# Substitutions in a minibinder against Cas2

The binder covers a surface of CRISPR-associated endoribonuclease Cas2, from Methanohalophilus sp. RSK, that takes in the end of a helix, nearby strands, the N-terminus and the extended C-terminal tail.

Target sequence: MPSKYIVVAYDIENDRTRLQIADILQYYGLMRIQYSVFAGEVPSNKINELSSLLFGNSLAESDTITIFPLCKECQDKVITSEPLPQEIKHLSL

Starting binder, 85 residues: PSREEVPRLREVFRARVERLARELGFTVQPNLGPWDDDRIQANAHIRDPRGLSANFIARAPPSEENARRAARLMFEEFRRERRAA

The predicted pose of the binder on its target:
Amino acid sequence: MPSKYIVVAYDIENDRTRLQIADILQYYGLMRIQYSVFAGEVPSNKINELSSLLFGNSLAESDTITIFPLCKECQDKVITSEPLPQEIKHLSL
Amino acid sequence: PSREEVPRLREVFRARVERLARELGFTVQPNLGPWDDDRIQANAHIRDPRGLSANFIARAPPSEENARRAARLMFEEFRRERRAA
């Protein structure tokens, strides 16, 4: 199944909404890399569903959610103090 | 997988990964979610005290056995990589 590597960053004022955003991202298997930043692979056919759930929350005017798709080349160029969850080793059961 | 079974399997996977990490002195970031109609995806970031780390994914039919098996295989592979490093 085709997938996309994405990074999702958010700035959400309301605590309950912020927890709901994090719960959605965890449900889709993304890994938290910073307080308000998640990253990982998502099936391409689930991206619209994920986007709809994230933006379907009651966001305040100051709230933001941004989804950054990263191609493989861009993933290799990320500059970070901690390795991104990339170059993932796929194991067969 | 069903909406109810994903959180349960995530907890099974998380608990096993965290237990193994504690026993070996590693730091981990486990997660598990649906992948397609028939499979879950388990993933984990594993780091040792020296800073060697790796990211793992396993995709399999939803079951507690597969969640635990995924955790075991990730640690086996990580330990193999540590020996080669």

All structures and outcomes here are computed predictions, and real binding may differ. Target residues are always marked as such; all others belong to the binder. Initially, binder strand 1 runs past target Q26 to R32 and reaches target P43, strand 2 meets target M31 and E82, and strand 3 and helix 2 hold the tail. Each step modifies the current lead, the best design so far.

Step 1. The substitutions are V to R at position 6 in helix 1 and L to N at position 32 in strand 1. V6 rests on target Y27, while L32 grazes target Q26 and Y27. The predicted effect is to reduce binding, so the starting design stays. The variant cannot be placed reliably. Losing hydrophobic side chains near the target tyrosine may be responsible.

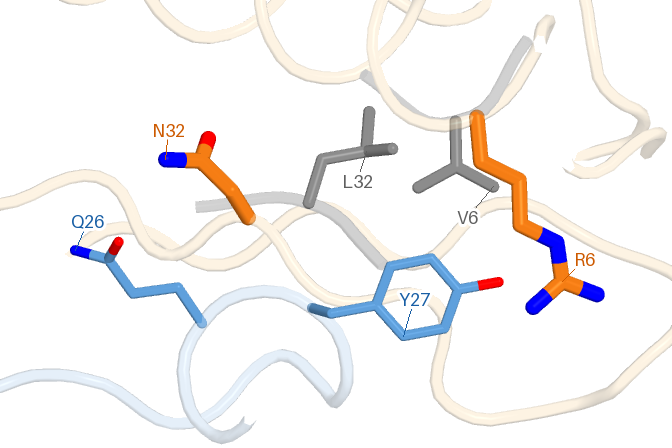
V to R at position 6 and L to N at position 32, overlaid on the earlier pose near target Q26 and Y27, with old side chains gray, new ones orange and target residues blue. Dashes in these pictures mark polar contacts in a single prediction; the text counts only contacts that most of the models share.

Step 2. N to T at position 31 accompanies F to Q at position 56. In strand 1, N31 hydrogen-bonds to the backbone of target Q26 and L30; in strand 3, F56 lies against target K89 and L91. The variant is predicted to be affinity-lowering and is dropped. Its binding geometry is uncertain. Threonine may be too short for the backbone bonds, or glutamine may replace the ring poorly.

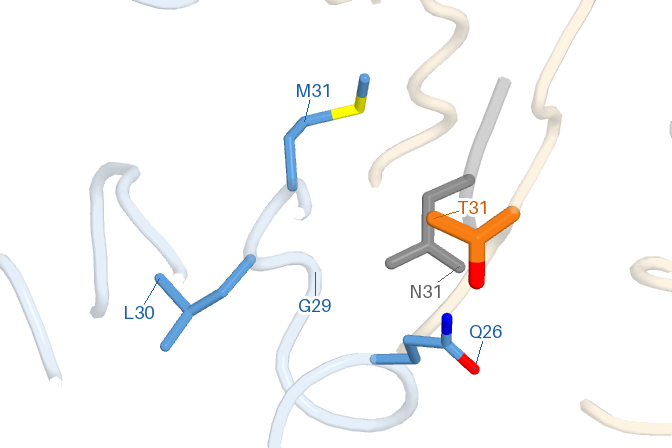
N to T at position 31, with target Q26, G29, L30 and M31.

Step 3. Helix 2 receives L to I at position 73 and E to M at position 77, where the old residues touch target L93 and L91, respectively. Modelled binding is probably indistinguishable from that of the current lead, which stays. The binder shifts, bringing both new side chains onto target I88 and I73 onto target L91. New hydrogen bonds, including S53 to target E82, may offset losses such as V6 leaving target Y27.

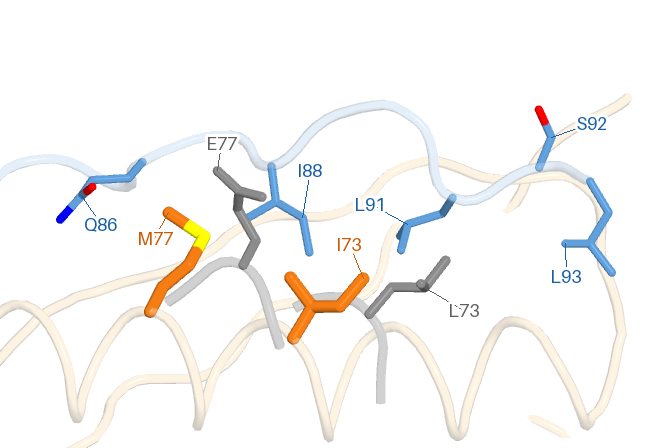
L to I at position 73 and E to M at position 77, with target I88, L91 and L93.

Step 4. N to S at position 43 in strand 2 is paired with L to A at position 73. N43 bonds to the backbone of target G29 and touches target M31, while L73 meets target L93. The pair leaves predicted binding about as potent as before and is not kept. Both smaller residues only skim the target, and A60 and N66 lose target L93, suggesting that these contacts are individually dispensable.

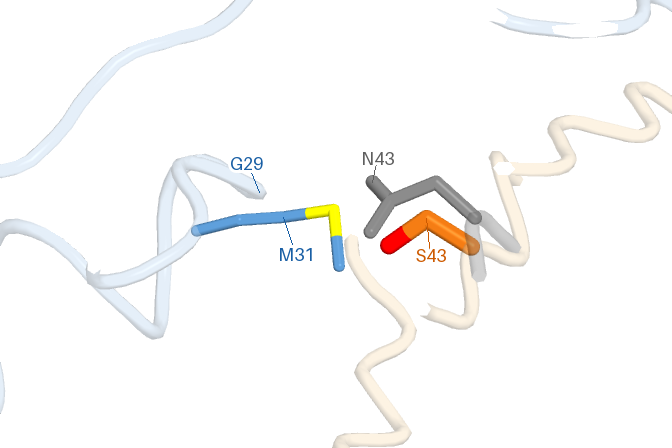
N to S at position 43, with target G29 and M31.

Step 5. The substitutions are D to Y at position 36 in strand 1 and A to V at position 54 in strand 3. D36 touches target M1, and A54 scarcely reaches target K89. The computed binding call is a gain, and the variant becomes the current lead. Y36 spreads over target M1, P2, P43 and N45 and bonds to the backbone of target P2, S44 and N45, while V54 settles against target K89. E77 also gains a salt bridge to that lysine. Either larger side chain could help by burying more surface.

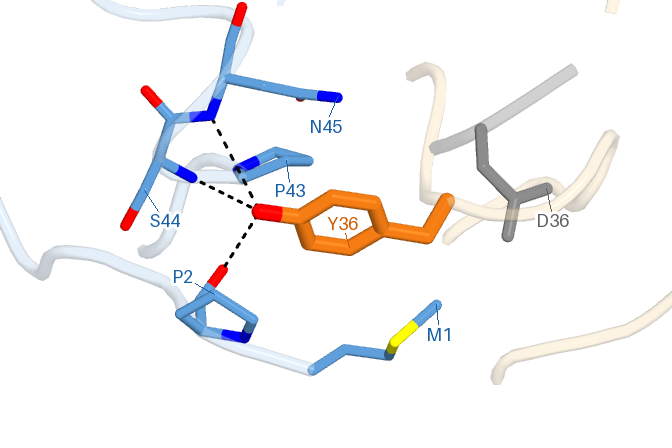
D to Y at position 36, with target M1, P2, P43, S44 and N45.

Step 6. This step combines Y to D at position 36, D to E at position 37 and V to G at position 54. Y36 covers the patch around target M1 and P43, loop residue D37 brushes target M1, and V54 meets target K89. Together they are expected to reduce binding and are discarded. No dependable pose emerges. Lost packing may contribute, as may a strand loosened by glycine.

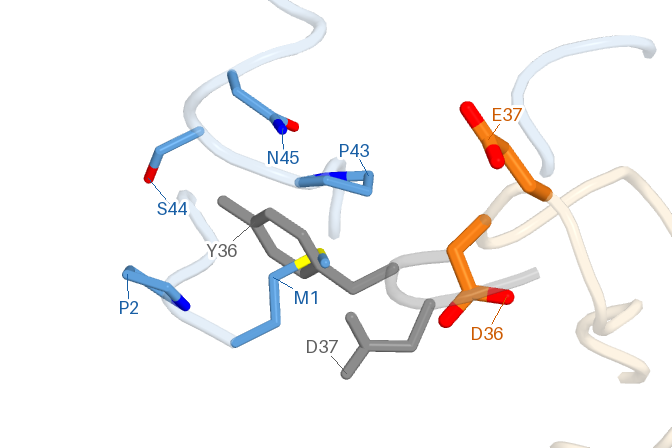
Y to D at position 36 and D to E at position 37, with target M1, P2 and P43.

Step 7. G to D at position 33 comes with Y to I at position 36. G33, in strand 1, lightly contacts target Y27 to G29, and Y36 provides packing and hydrogen bonds around target P2 and N45. The variant is modelled as strongly affinity-lowering and is set aside. Its placement is unresolved. Aspartate may crowd the end of the target helix, and isoleucine lacks tyrosine's reach and hydroxyl.

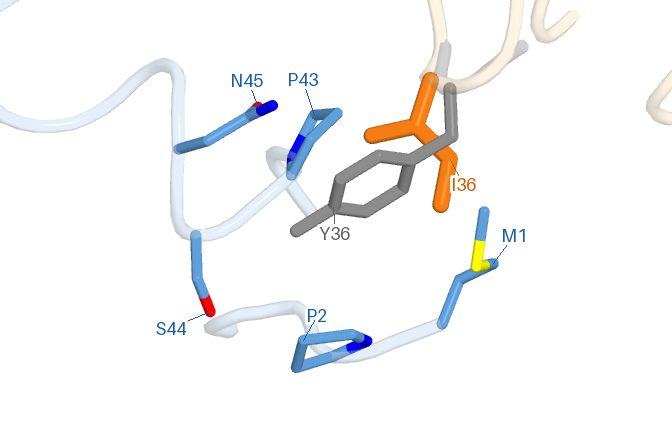
Y to I at position 36, overlaid on the earlier pose near target M1, P2, P43 and N45.

Step 8. Strand 1 receives Q to E at position 29 and Y to D at position 36. Q29 lies on target M31 and R32, bonding to the latter's backbone, while Y36 spans target M1 and P43. Predicted binding is probably looser, so the current lead stays. E29 retains only faint contact, and D36 rests only on target M1. Either loss could matter; glutamate lacks the amide that lets glutamine donate a hydrogen bond.

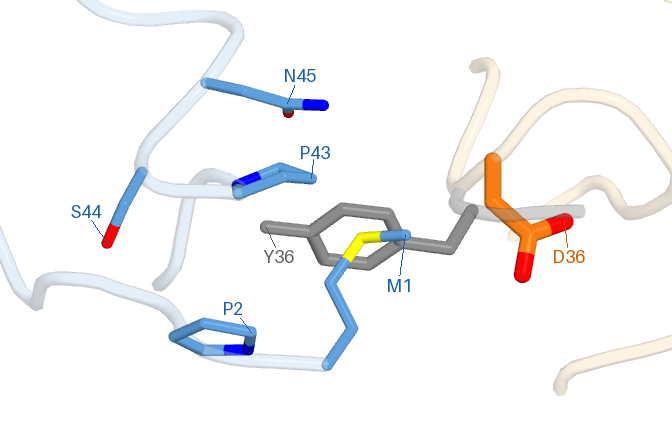
Y to D at position 36, with target M1, P2, P43 and N45.

Step 9. The substitutions are R to K at position 3, L to W at position 32 and P to G at position 34. Loop residue R3 and strand residue L32 graze target Y27, while P34 sits against target Y27 and Y28. They render the binder less potent in predicted binding and are dropped. Without a trustworthy pose the cause is open, though glycine removes packing surface and tryptophan may be too bulky.

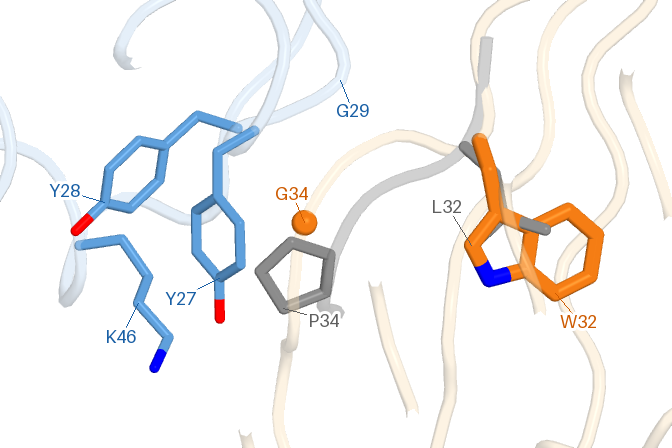
P to G at position 34 and L to W at position 32, overlaid on the earlier pose near target Y27, Y28, G29 and K46.

Step 10. L to K at position 32 joins V to A at position 54 and I to V at position 57. L32 skims target Q26, Y27 and G29, and V54 touches target K89. In strand 3, I57 contacts target I88 and H90 and pairs its backbone with target K89 and L91. The computed call is a large loss of binding, and the current lead stays. No reliable contacts are available to explain it, although lysine may be unwelcome beside the target helix.

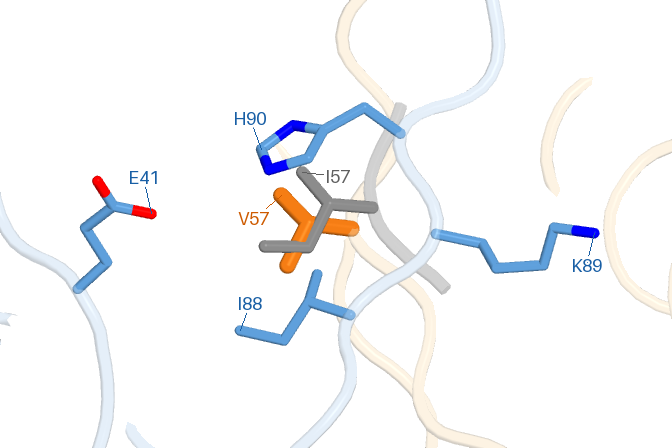
I to V at position 57, overlaid on the earlier pose near target E41, I88, K89 and H90.

Step 11. P to M at position 34 is paired with A to I at position 58 in strand 3. P34 rests on target Y27 and Y28, and A58 on target L93. The predicted effect is to improve binding greatly, making this the current lead. M34 keeps both tyrosine contacts, reaches target P43 and K46, and forms a backbone hydrogen bond with target Y27. I58 covers target L91 and L93. Replacing proline frees a backbone NH, and isoleucine suits the tail's leucines, so both may contribute.

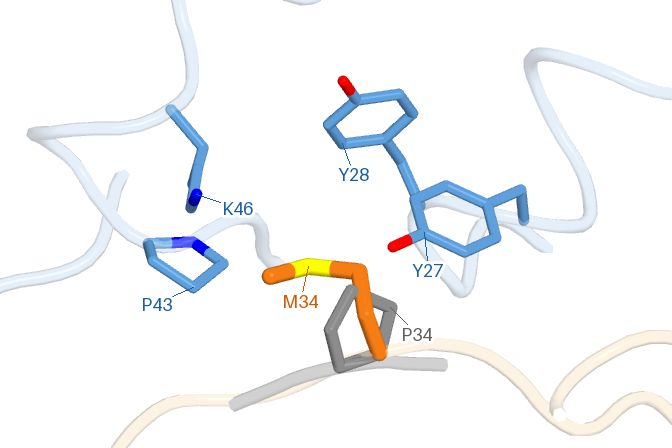
P to M at position 34, with target Y27, Y28, P43 and K46.

Step 12. This step makes L to T at position 32, G to P at position 33 and R to K at position 59. L32 and G33 lightly touch the helix end at target Q26, and R59, in strand 3, forms a salt bridge with target E41. The variant is predicted to be strongly affinity-lowering and is discarded. Its pose is uncertain. Proline may distort strand 1, though the other changes cannot be excluded.

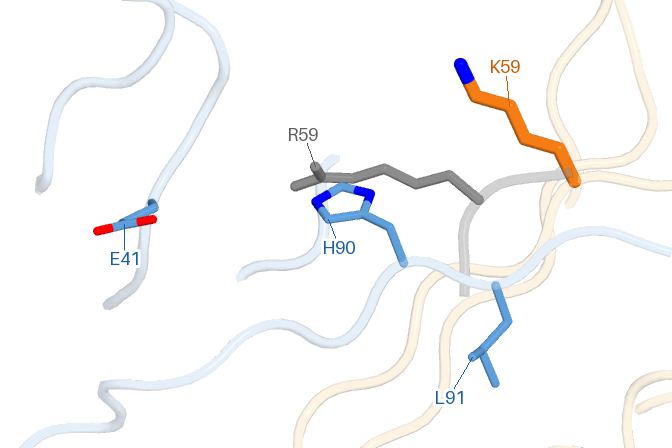
R to K at position 59, with target E41, H90 and L91.

Step 13. Strand 3 receives V to Q at position 54 and F to Y at position 56. Both old residues lie against target K89, and F56 also meets target L91. Modelled binding is probably indistinguishable from that of the current lead, which stays. Q54 and Y56 keep the same partners, suggesting that these sites accept polar groups when packing is preserved.

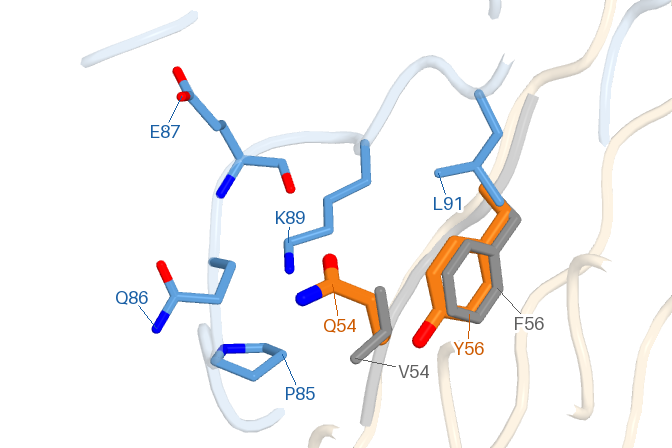
V to Q at position 54 and F to Y at position 56, with target E87, K89 and L91.

Step 14. The substitutions are R to P at position 3, F to Y at position 56 and I to A at position 57. R3 rests on target Y27, F56 on target K89 and L91, and I57 on target H90. They render the binder more potent in predicted binding, and the variant becomes the current lead. P3 only grazes the target, Y56 keeps its partners, and A57 loses side-chain packing but retains backbone pairing with target K89 and L91. R59 gains a hydrogen bond to target H90, and Q41 to the backbone of target E41. Alanine may make room for these bonds, but its effect is not isolated.

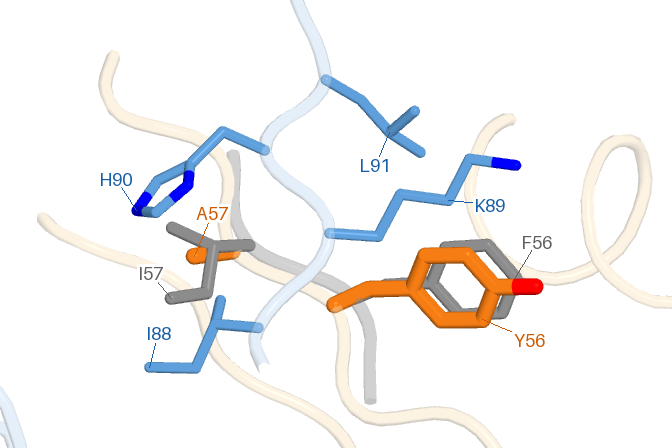
I to A at position 57 and F to Y at position 56, with target I88, K89, H90 and L91.

Step 15. N to Q at position 31 joins R to K at position 47 in strand 2 and A to G at position 70 in helix 2. N31 bonds to the backbone of target Q26 and L30, R47 forms a salt bridge with target E82, and A70 brushes target L93. The computed binding call is a loss, so none is kept. Q31 keeps the bond to target L30 but not target Q26, K47 has no stable partner, and G70 remains peripheral. The missing polar contacts, or a helix weakened by glycine, could account for this.

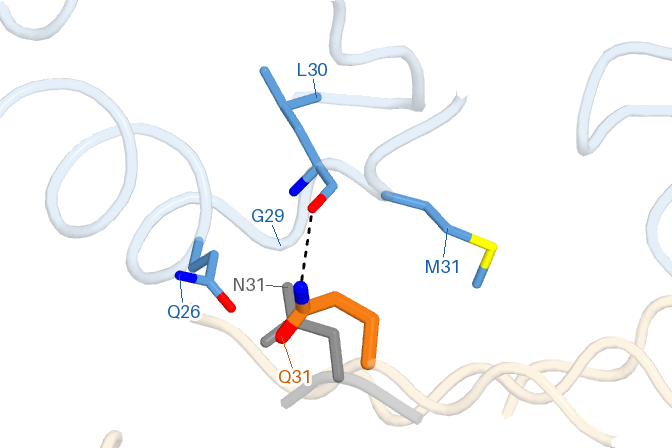
N to Q at position 31, with target Q26, G29, L30 and M31.

Step 16. Strand 2 receives N to V at position 43 and H to Q at position 45. N43 bonds to the backbone of target G29 and rests on target M31, which H45 scarcely reaches. Predicted binding is essentially unchanged, and the current lead stays. V43 keeps the packing without the hydrogen bond, while Q45 bonds to the backbone of target P83. As in step 4, the N43 bond appears dispensable.

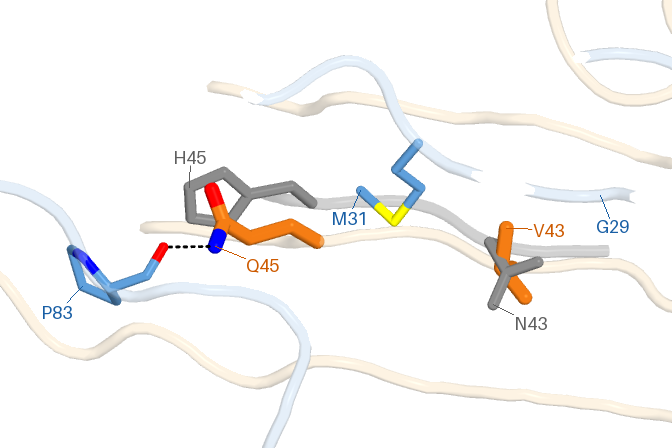
N to V at position 43 and H to Q at position 45, with target G29, M31 and P83.

Step 17. Y to D at position 36 accompanies H to Q at position 45 and R to Q at position 59. Y36 contacts target M1 and P43, H45 skims target M31, and R59 engages target E41 and H90. The variant is modelled as roughly affinity-preserving and is not adopted. All three new residues make only marginal contact, but D37 gains a salt bridge with target K46, and R10 a bond to the backbone of target Q26. These may compensate, and neither Y36 nor R59 seems essential in this background.

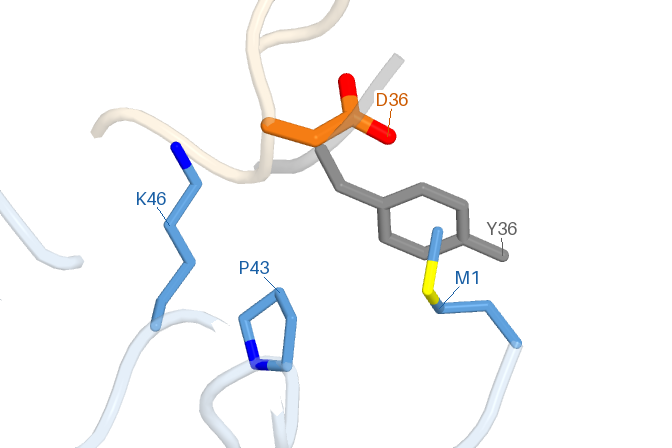
Y to D at position 36, with target M1, P43 and K46.

The best design overall comes from step 14 and is predicted to bind far better than the start. It carries Y36 and V54 from step 5, M34 and I58 from step 11, and P3, Y56 and A57 from step 14.

Final sequence: PSPEEVPRLREVFRARVERLARELGFTVQPNLGMWYDDRIQANAHIRDPRGLSVNYAIRAPPSEENARRAARLMFEEFRRERRAA

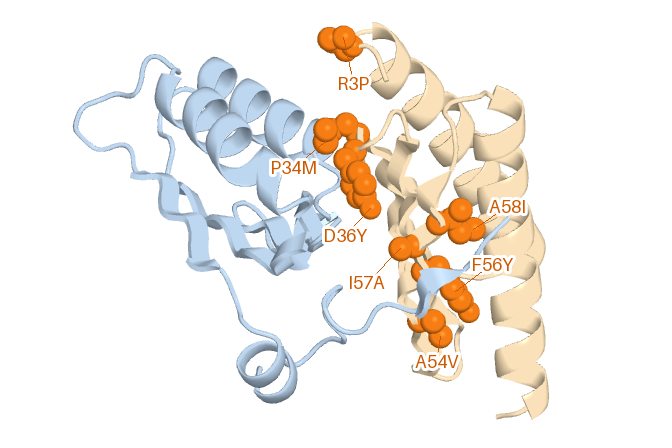
The whole final complex, with the target pale blue, the binder pale orange and side chains that differ from the start as orange spheres.

The predictions favor a binder that holds both the target's tail and its helix end through backbone hydrogen bonds, supported by packing. Along target K89 to L93, they favor valine or glutamine at binder position 54, an aromatic ring at 56 and a larger hydrophobic residue at 58. Alanine suffices at 57, where the backbone does the pairing, and E77 and E81 offer negative charge to target K89. Around target Q26 to R32, the preferred arrangement has glutamine at 29, asparagine at 31 and methionine at 34, followed by aromatic residues at 35 and 36 against target P43. Positions 43, 45 and 73 appear tolerant.

The predictions argue against disturbing L32 and G33 despite their slight contacts, against introducing glycine into the interface strands or helix 2, and against removing the ring at 56. Each of these cautions rests on substitutions made in combination.